# A nanobody interface with a bacterial UPF0033 domain

The target was a bacterial UPF0033 domain-containing protein, and the sequence used may represent a single domain of it. Its site spanned strands, an adjacent helix and nearby loops. All structures and effects on binding described here were computed, and none was measured.

Target sequence: MTAQTDPQLDTANITPDYNLEIFGESCPYPAVATLEAMESLKKGEILEVVTDCGQSINNIPPDARNHGYTMLSIEQNGPHIRYLIRR

Starting nanobody (VHH) sequence: QVQLQESGGGLVQAGGSLRLSCTTSGRTRIIKTESWFRQAPGEEREFVGAIEWSGGETYYADSVKGRFTISRDNAKNTFYLQMNSLKTEDTAVYYCAATYIRGRPDYDRFAYWGQGTQVTVSS

Structure prediction before any mutation:
């Protein structure tokens, strides 16, 4: 078991309700699309976002914080970043 | 991010046929599923059918299965609803929609919508 600051172990069994994949689009579009999708979720629903935009790390987590959403996971997987966000 | 426009609605006799078109523009690369809905006055919007962008699989509501067919022309960014053996019960405003999210089958959530086109089936 890793340290308590390793959210991947805490979220290993989470199945997202919806998946948003954004590849080949310029910033800030991944963040815009993420906010649009999150506004349409019901409370407690979880969105998985996968994008190849590395700069999304500067937009998606702050946007989630500013809107009161819960960032459950952020994973770098080669050229891709995967976010799990709960409404 | 995606604009949709229906065309092809009108007045048709029962037993007749009509083809609706929906043209998409904007960020069309994000589209995962294209679908048709309809709404009669005083009723909730009803799913009619959908076509998946990948692989072209189609799905239909039981009330239209065997009579309606959805197809796509990628070169024209257009998808179609071919309606055959029309009944007076098919009278409604028909809407096209495009969804950009995968998940539980909620074709009417997470969608961009057209403005609607009236189909009237007379006896």
């Amino acid at each position: 078991m890793t340290a308590q600051t390793d959210p991947q172990l805490d979220t290993a069994n989470i199945t997202p309700d919806y998946n948003l994949e954004i590849f080949g689009e310029s910033c800030p579009y991944p963040a815009v699309a993420t906010l649009e999708a999150m506004e349409s979720l019901k409370k407690g629903e979880i969105l998985e976002v996968v994008t190849d935009c590395g700069q999304s790390i500067n937009n998606i987590p702050p946007d989630a914080r500013n809107h009161g959403y819960t960032m459950l996971s952020i994973e770098q997987n080669g050229p891709h970043i995967r976010y799990l966000i709960r409404r | 991010q995606v604009q949709l426009q229906e065309s092809g609605g009108g007045l048709v006799q029962a037993g007749g046929s009509l083809r609706l078109s929906c043209t998409t523009s904007g960020r069309t690369r994000i589209i995962k599923t294209e679908s048709w809905f309809r709404q009669a006055p005083g009723e909730e919007r009803e799913f009619v059918g959908a076509i998946e962008w990948s692989g072209g699989e189609t799905y239909y509501a039981d009330s239209v299965k065997g009579r309606f067919t959805i197809s796509r022309d990628n070169a024209k960014n257009t998808f179609y609803l071919q309606m055959n053996s029309l009944k007076t019960e098919d009278t409604a405003v028909y809407y096209c929609a495009a969804t950009y999210i995968r998940g539980r089958p909620d074709y009417d959530r997470f969608a961009y919508w057209g403005q609607g086109t009236q189909v009237t089936v007379s006896s």

Numbering runs sequentially along each chain and follows no antibody scheme.

In the starting model, binder Gln1 and the CDR1 residues Arg27 and Ile30 lay against target Tyr29, while binder Arg27 and Arg29 formed salt bridges with target Glu25. CDR3 covered the target's Tyr18 to Leu20 strand and its helix around Ala37, reaching the acidic Asp17 and Glu45. A script chose the changes, and each design was built from, and compared with, the best design so far.

## CDR3 and the surface around target Tyr18

Design 1 combined Gly103Leu with Arg104Ile and was predicted to be deleterious. Binder Arg104 had formed salt bridges with target Asp17 and Glu45, whereas Gly103 only grazed target Asp17 and Tyr18. The variant could not be placed reliably, so its contacts were unknown. Removing a positive charge near two carboxylates was a plausible cost, as was losing the flexible glycine.

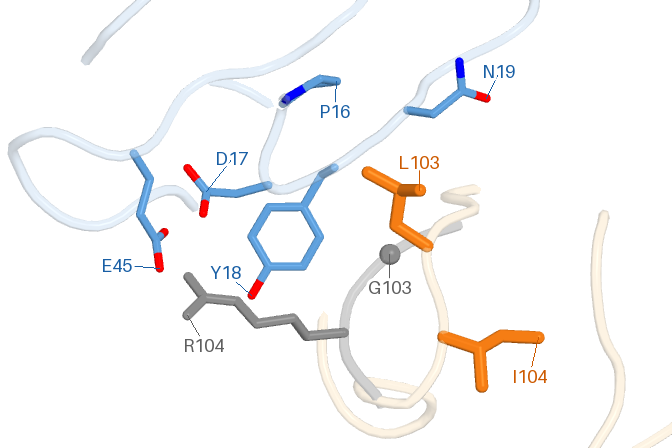
Gly103Leu and Arg104Ile near target Asp17, Tyr18 and Glu45, with old side chains in gray, new ones in orange and target residues in blue. Here and below, any dashes link polar atoms that lie close in one sampled model; only those that persist from model to model count as bonds in the text.

Design 2, with Tyr100Leu and Phe110Tyr, was less likely to bind, by the model. Binder Tyr100 had rested on target Leu20, and Phe110 against target Tyr18, Ala37, Ser40 and Leu41. A hydroxyl added within that largely nonpolar patch might have lacked a partner, but no dependable structure emerged and neither change could be singled out.

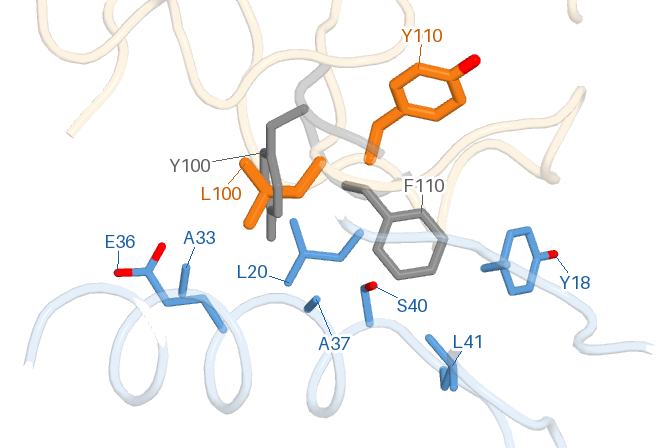
Tyr100Leu and Phe110Tyr with target Tyr18, Leu20, Ala37, Ser40 and Leu41.

In design 3, Arg109Thr and Phe110Asn were expected to reduce affinity. Binder Arg109, although close to the like charge of target Lys42, had paired with target Glu45 and hydrogen-bonded to target Tyr18 and the Ser40 backbone. The new contacts were unresolved. Threonine was probably too short to reach the same partners, and asparagine offered little of the ring's nonpolar surface.

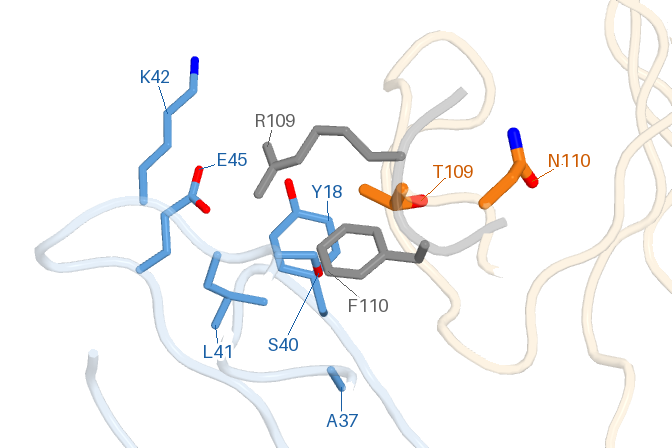
Arg109Thr and Phe110Asn beside target Tyr18, Ser40, Lys42 and Glu45.

Design 4 carried Arg102Gly alone, which was predicted to be neutral. Both residues made a backbone-to-backbone hydrogen bond with target Asn19, an interaction that needs no side chain. Nearby, binder Arg104 gained a backbone hydrogen bond with target Asp17 and binder Asp106 settled against target Tyr18, while binder Ile101 lost contact with target Ala37. The starting sequence remained the best design so far.

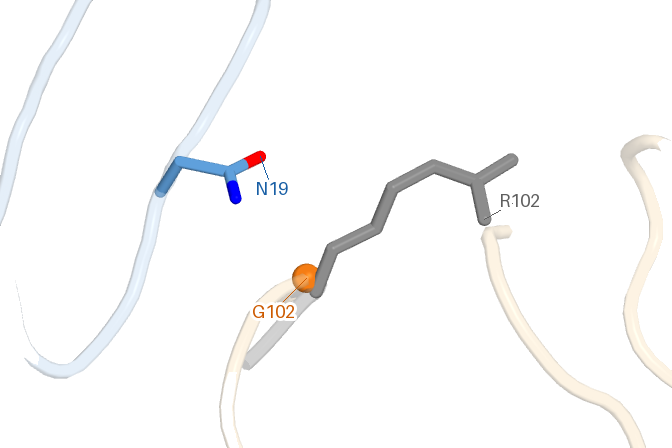
Arg102Gly next to target Asn19.

Design 5 paired Gly103Asn with Phe110Met and was predicted to be deleterious. It put a polar side chain at a position that had skimmed target Asp17 and Tyr18, and exchanged the ring against the target helix for a flexible chain. Either could have disturbed the fit, but the modelled complex was too uncertain to show how.

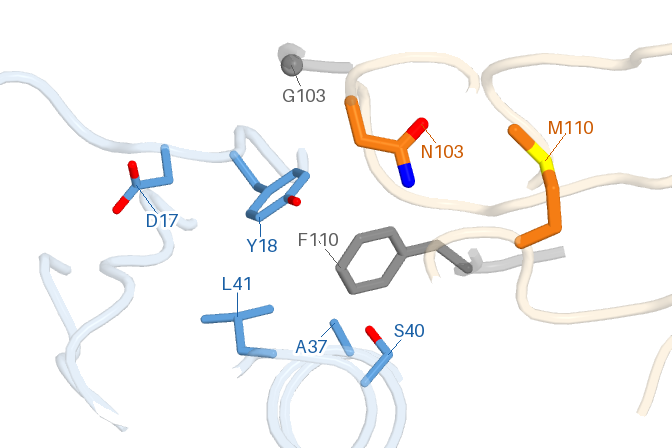
Gly103Asn and Phe110Met with target Asp17, Tyr18, Ala37 and Leu41.

Ile101Leu and Arg104Val made design 6 less likely to bind, by the model. Binder Ile101 had sat among target Tyr18, Leu20 and Ala37, and neither new residue could be positioned with confidence. Valine, like isoleucine in design 1, could not replace the salt bridges to target Asp17 and Glu45, which may have contributed.

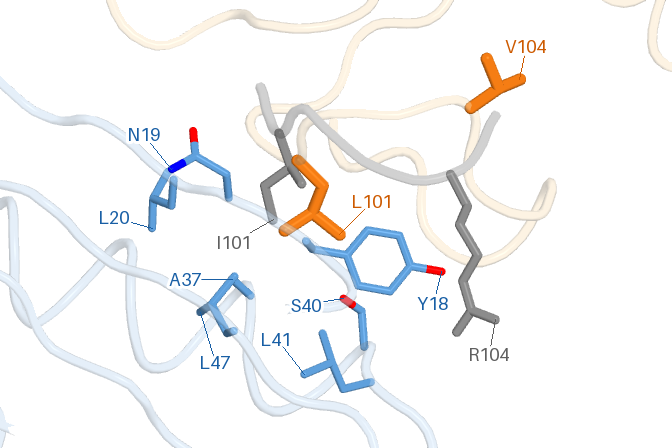
Ile101Leu and Arg104Val with target Tyr18, Leu20, Ala37 and Leu47.

Design 7 isolated Ile101Leu, and this change was expected to reduce affinity. Leucine retains the size and hydrophobicity of isoleucine but branches one carbon farther from the backbone. In this version of the loop, that shape may have fitted target Tyr18, Leu20 and Ala37 less well, although there were no trustworthy new contacts to explain the result.

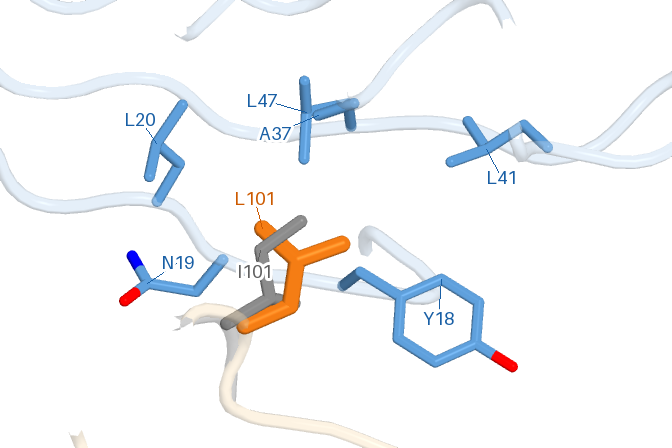
Ile101Leu among target Tyr18, Leu20, Ala37 and Leu47.

Design 8 introduced Asp106Leu and Phe110Val, a pair predicted to be deleterious. Binder Asp106 had hydrogen-bonded to target Tyr18, which a leucine side chain cannot do. Valine was probably also too small to span target Tyr18 and the helix as phenylalanine had. The variant's placement was uncertain, and the two effects could not be separated.

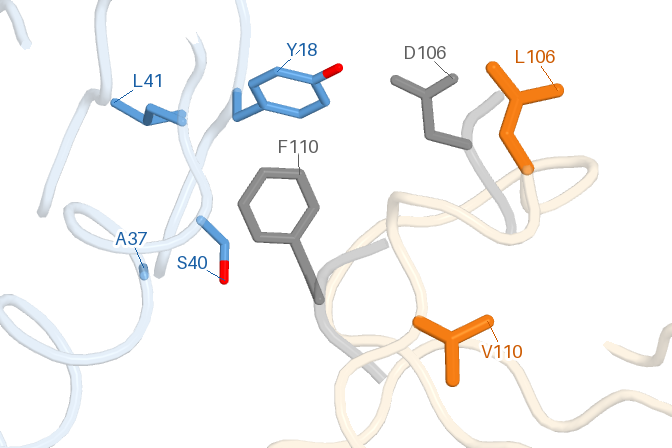
Asp106Leu and Phe110Val, laid onto the earlier design's pose, with target Tyr18, Ala37, Ser40 and Leu41.

With Ile101Leu and Asp106Gly, design 9 was less likely to bind, by the model. Glycine removed the carboxylate from a residue that had bonded to target Tyr18, and no reliable complex was obtained. Because Ile101Leu had been unfavorable alone, any further cost of Asp106Gly remained unclear.

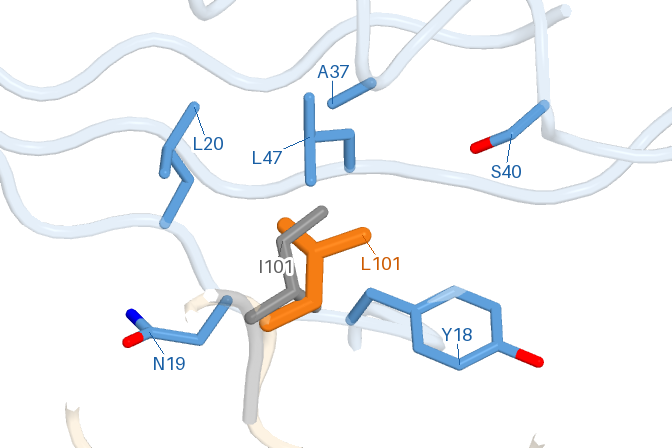
Ile101Leu with target Tyr18, Asn19, Leu20 and Ala37.

Design 10 contained only Phe110Met and was predicted to be deleterious. Methionine's contacts could not be established, but the result suggested that hydrophobicity was insufficient here. The broad, rigid phenyl ring probably matched target Tyr18, Ala37, Ser40 and Leu41 better than a narrow, flexible chain.

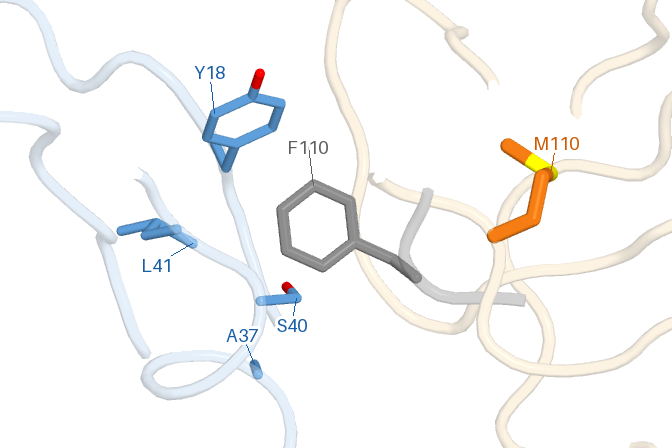
Phe110Met facing target Tyr18, Ala37, Ser40 and Leu41.

## CDR3 along the target's Asn19 strand

In design 11, Ile101Leu and Arg102Leu were expected to reduce affinity. The original residues had supplied nonpolar packing around target Leu20 and the backbone bond to target Asn19. Leucine could in principle keep both, and with the variant's position undetermined, the contacts offered no explanation.

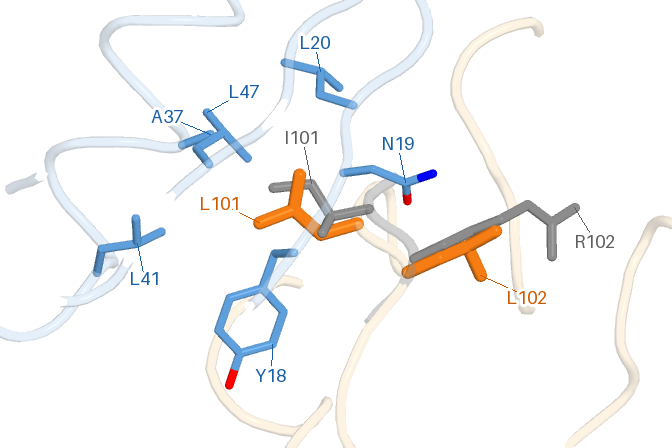
Ile101Leu and Arg102Leu with target Tyr18, Asn19, Leu20 and Leu47.

In design 12, Ile101Leu and Arg102Gly were expected to enhance affinity. Binder Leu101 kept the contacts with target Tyr18, Leu20 and Ala37 and also reached Leu47, while Gly102 preserved the backbone bond to target Asn19. Binder Lys32 gained a hydrogen bond to target Asn19 and a salt bridge with target Glu21. Binder Arg104 added a backbone bond with target Asp17, although Phe110 drew away from target Ala37.

Separately, Ile101Leu had been predicted to be deleterious and Arg102Gly neutral, so the benefit belonged to the combination. Glycine may have provided the room or backbone freedom that leucine needed to seat itself. This became the best design so far.

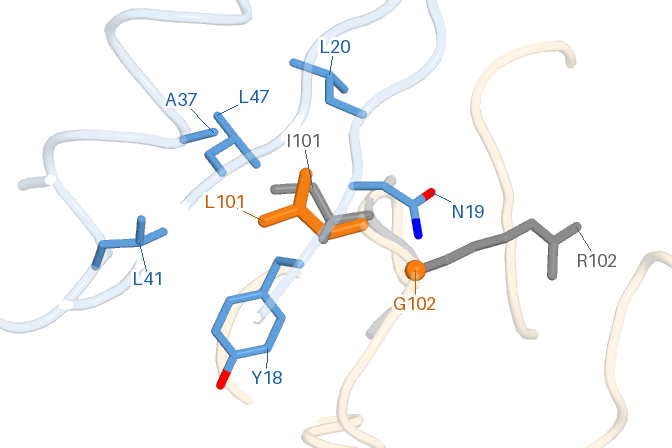
Ile101Leu and Arg102Gly with target Tyr18, Asn19, Leu20 and Leu47.

Design 13 added Tyr100Leu and was more likely to bind, by the model. Binder Tyr100 had by then only brushed the target, and leucine likewise made glancing contact, with target Asn19, Leu20 and Tyr29. The effect therefore seemed indirect. Binder Phe110 shifted from target Tyr18 to Glu36 and Ala37, binder Arg109 came to lie on target Tyr18, and binder Leu101 lost target Ala37 and Leu47. The smaller residue may have let the loop resettle, though these exchanges did not clearly explain the gain. The change, previously seen only with Phe110Tyr in the starting loop, was carried forward.

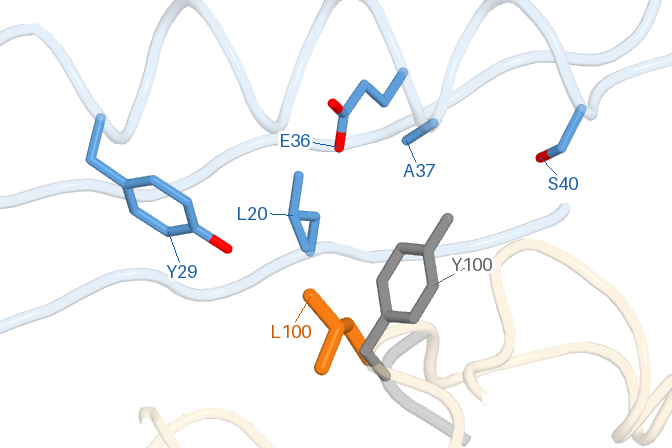
Tyr100Leu with target Leu20, Tyr29, Glu36 and Ala37.

Design 14, the reversion Gly102Arg, was predicted to be strongly deleterious. Glycine had held target Asn19 through its backbone, and restoring arginine left no convincing bound arrangement. Together with designs 4, 7 and 11, this suggested that a bulky residue at binder position 102 was tolerated beside Ile101 but not beside Leu101.

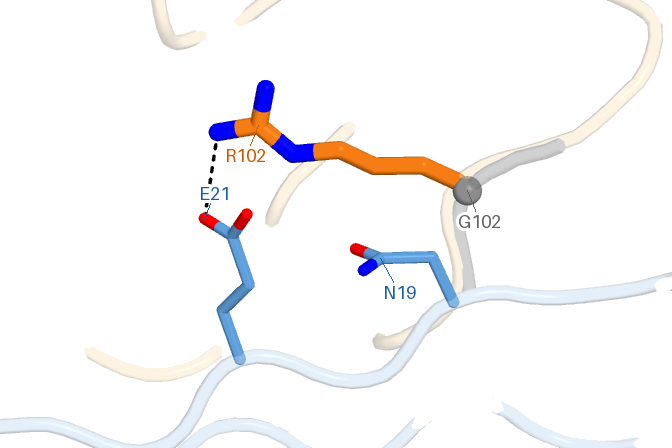
Gly102Arg near target Asn19 and Glu21.

## The CDR loops around the target helix

Design 15 combined Ile30Tyr in CDR1 with Trp53Arg in CDR2 and was predicted to be beneficial. Binder Ile30 had touched target Glu25 and Tyr29. Tyrosine kept both, extended to target Ile22, and hydrogen-bonded to target Glu25 and the Phe23 backbone. Binder Phe110 also gained contact with target Leu20 and a hydrogen bond from its backbone to target Ser40.

Binder position 53 had no persistent target contact before or after. A ring bearing a hydroxyl appeared well suited to the mixed nonpolar and polar surface facing position 30, but neither change was tested alone. Both were retained in the new best design so far.

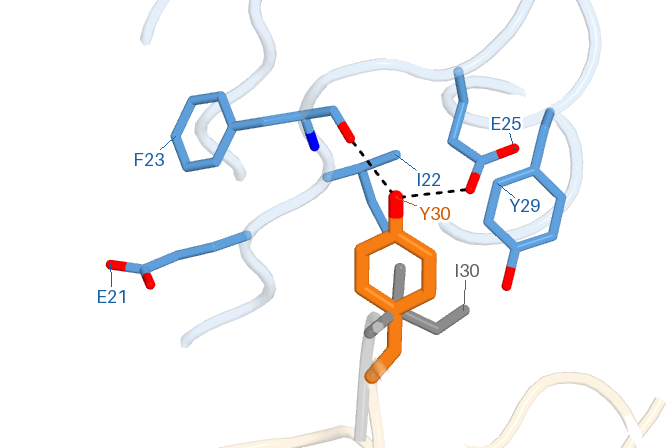
Ile30Tyr with target Ile22, Phe23, Glu25 and Tyr29.

Leu101Phe and Arg109Asn made design 16 far less likely to bind, by the model. Binder Leu101 had nestled among target Tyr18, Leu20 and, once again, Leu47. Binder Arg109 had stretched along target Tyr18, Leu41 and Lys42 and paired with Glu45. Phenylalanine may have overfilled the first site, while asparagine lacked arginine's reach and charge, but no reliable structure distinguished these possibilities.

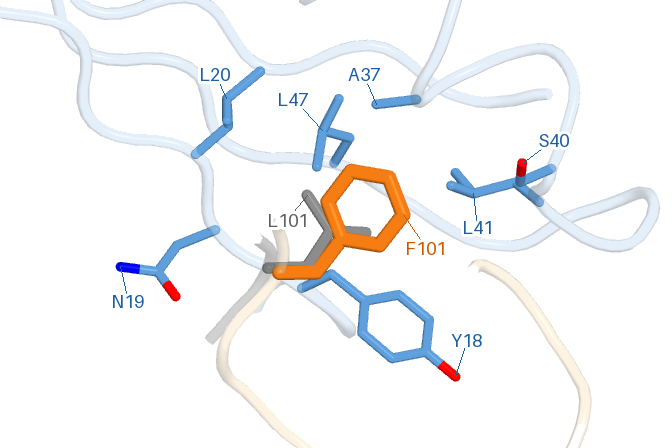
Leu101Phe among target Tyr18, Leu20, Leu41 and Leu47.

Design 17, with Gly102Trp and Phe110Asn, was expected to reduce affinity greatly. Binder Gly102 had bonded to target Asn19, and Phe110 had covered target Leu20, Ala33, Glu36 and Ala37. The new contacts could not be determined. Bulk beside binder Leu101 and loss of the phenyl ring had each been unfavorable earlier, so both may have contributed.

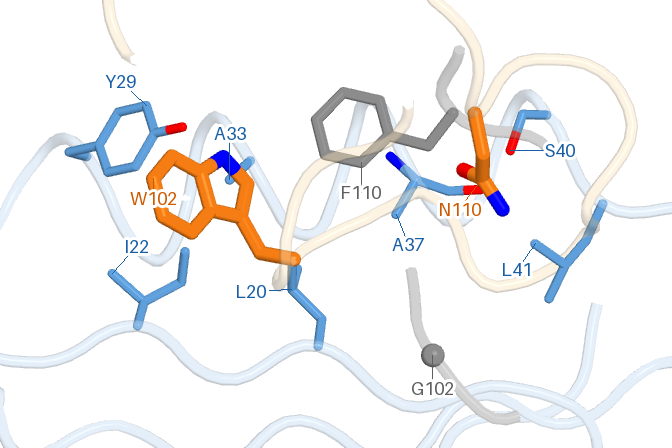
Gly102Trp and Phe110Asn, laid onto the earlier design's pose, with target Leu20, Ala33, Ala37 and Ser40.

## The whole interface

Design 15 was the best overall, carrying Ile30Tyr, Trp53Arg, Tyr100Leu, Ile101Leu and Arg102Gly. By the model, it was far more likely to bind than the starting nanobody, and its interface was predicted with moderate confidence.

Final nanobody sequence: QVQLQESGGGLVQAGGSLRLSCTTSGRTRYIKTESWFRQAPGEEREFVGAIERSGGETYYADSVKGRFTISRDNAKNTFYLQMNSLKTEDTAVYYCAATLLGGRPDYDRFAYWGQGTQVTVSS

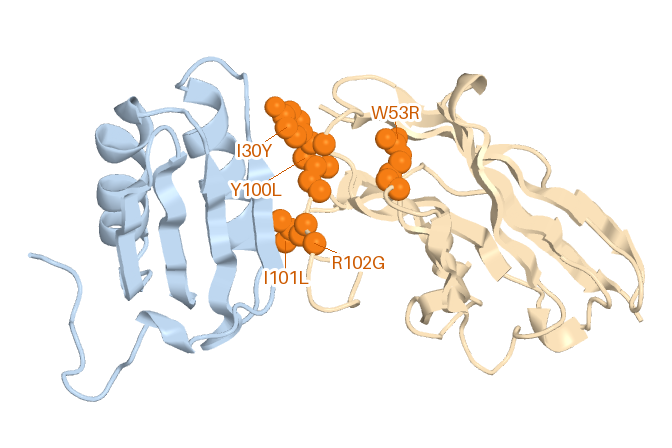
The final complex, with the target in pale blue, the binder in pale orange and side chains that differ from the start as orange spheres.

The predictions favored a binder with a closely fitted nonpolar center. Phe110 lay against the target helix and Leu20, and Leu101 against target Tyr18, Leu20 and Leu47. Leu101 was favored only beside Gly102, whose backbone paired with target Asn19, and in that loop leucine was preferred to tyrosine at position 100.

Around this center, the favored design met the target's acidic residues with positive charges: binder Arg27 and Arg29 at Glu25, Lys32 at Glu21, Arg104 at Asp17 and Glu45, and Arg109 at Glu45. Binder Asp106 hydrogen-bonded to target Tyr18. Binder Tyr30, introduced together with Arg53, supplied both packing and hydrogen bonds near target Glu25.

The predictions argued against replacing binder Phe110, even with hydrophobic methionine, and against a bulky residue at position 102 beside Leu101. They also disfavored designs that removed Gly103, Arg104, Asp106 or Arg109, or enlarged Leu101 to phenylalanine, although each of those changes was seen only in combination with another.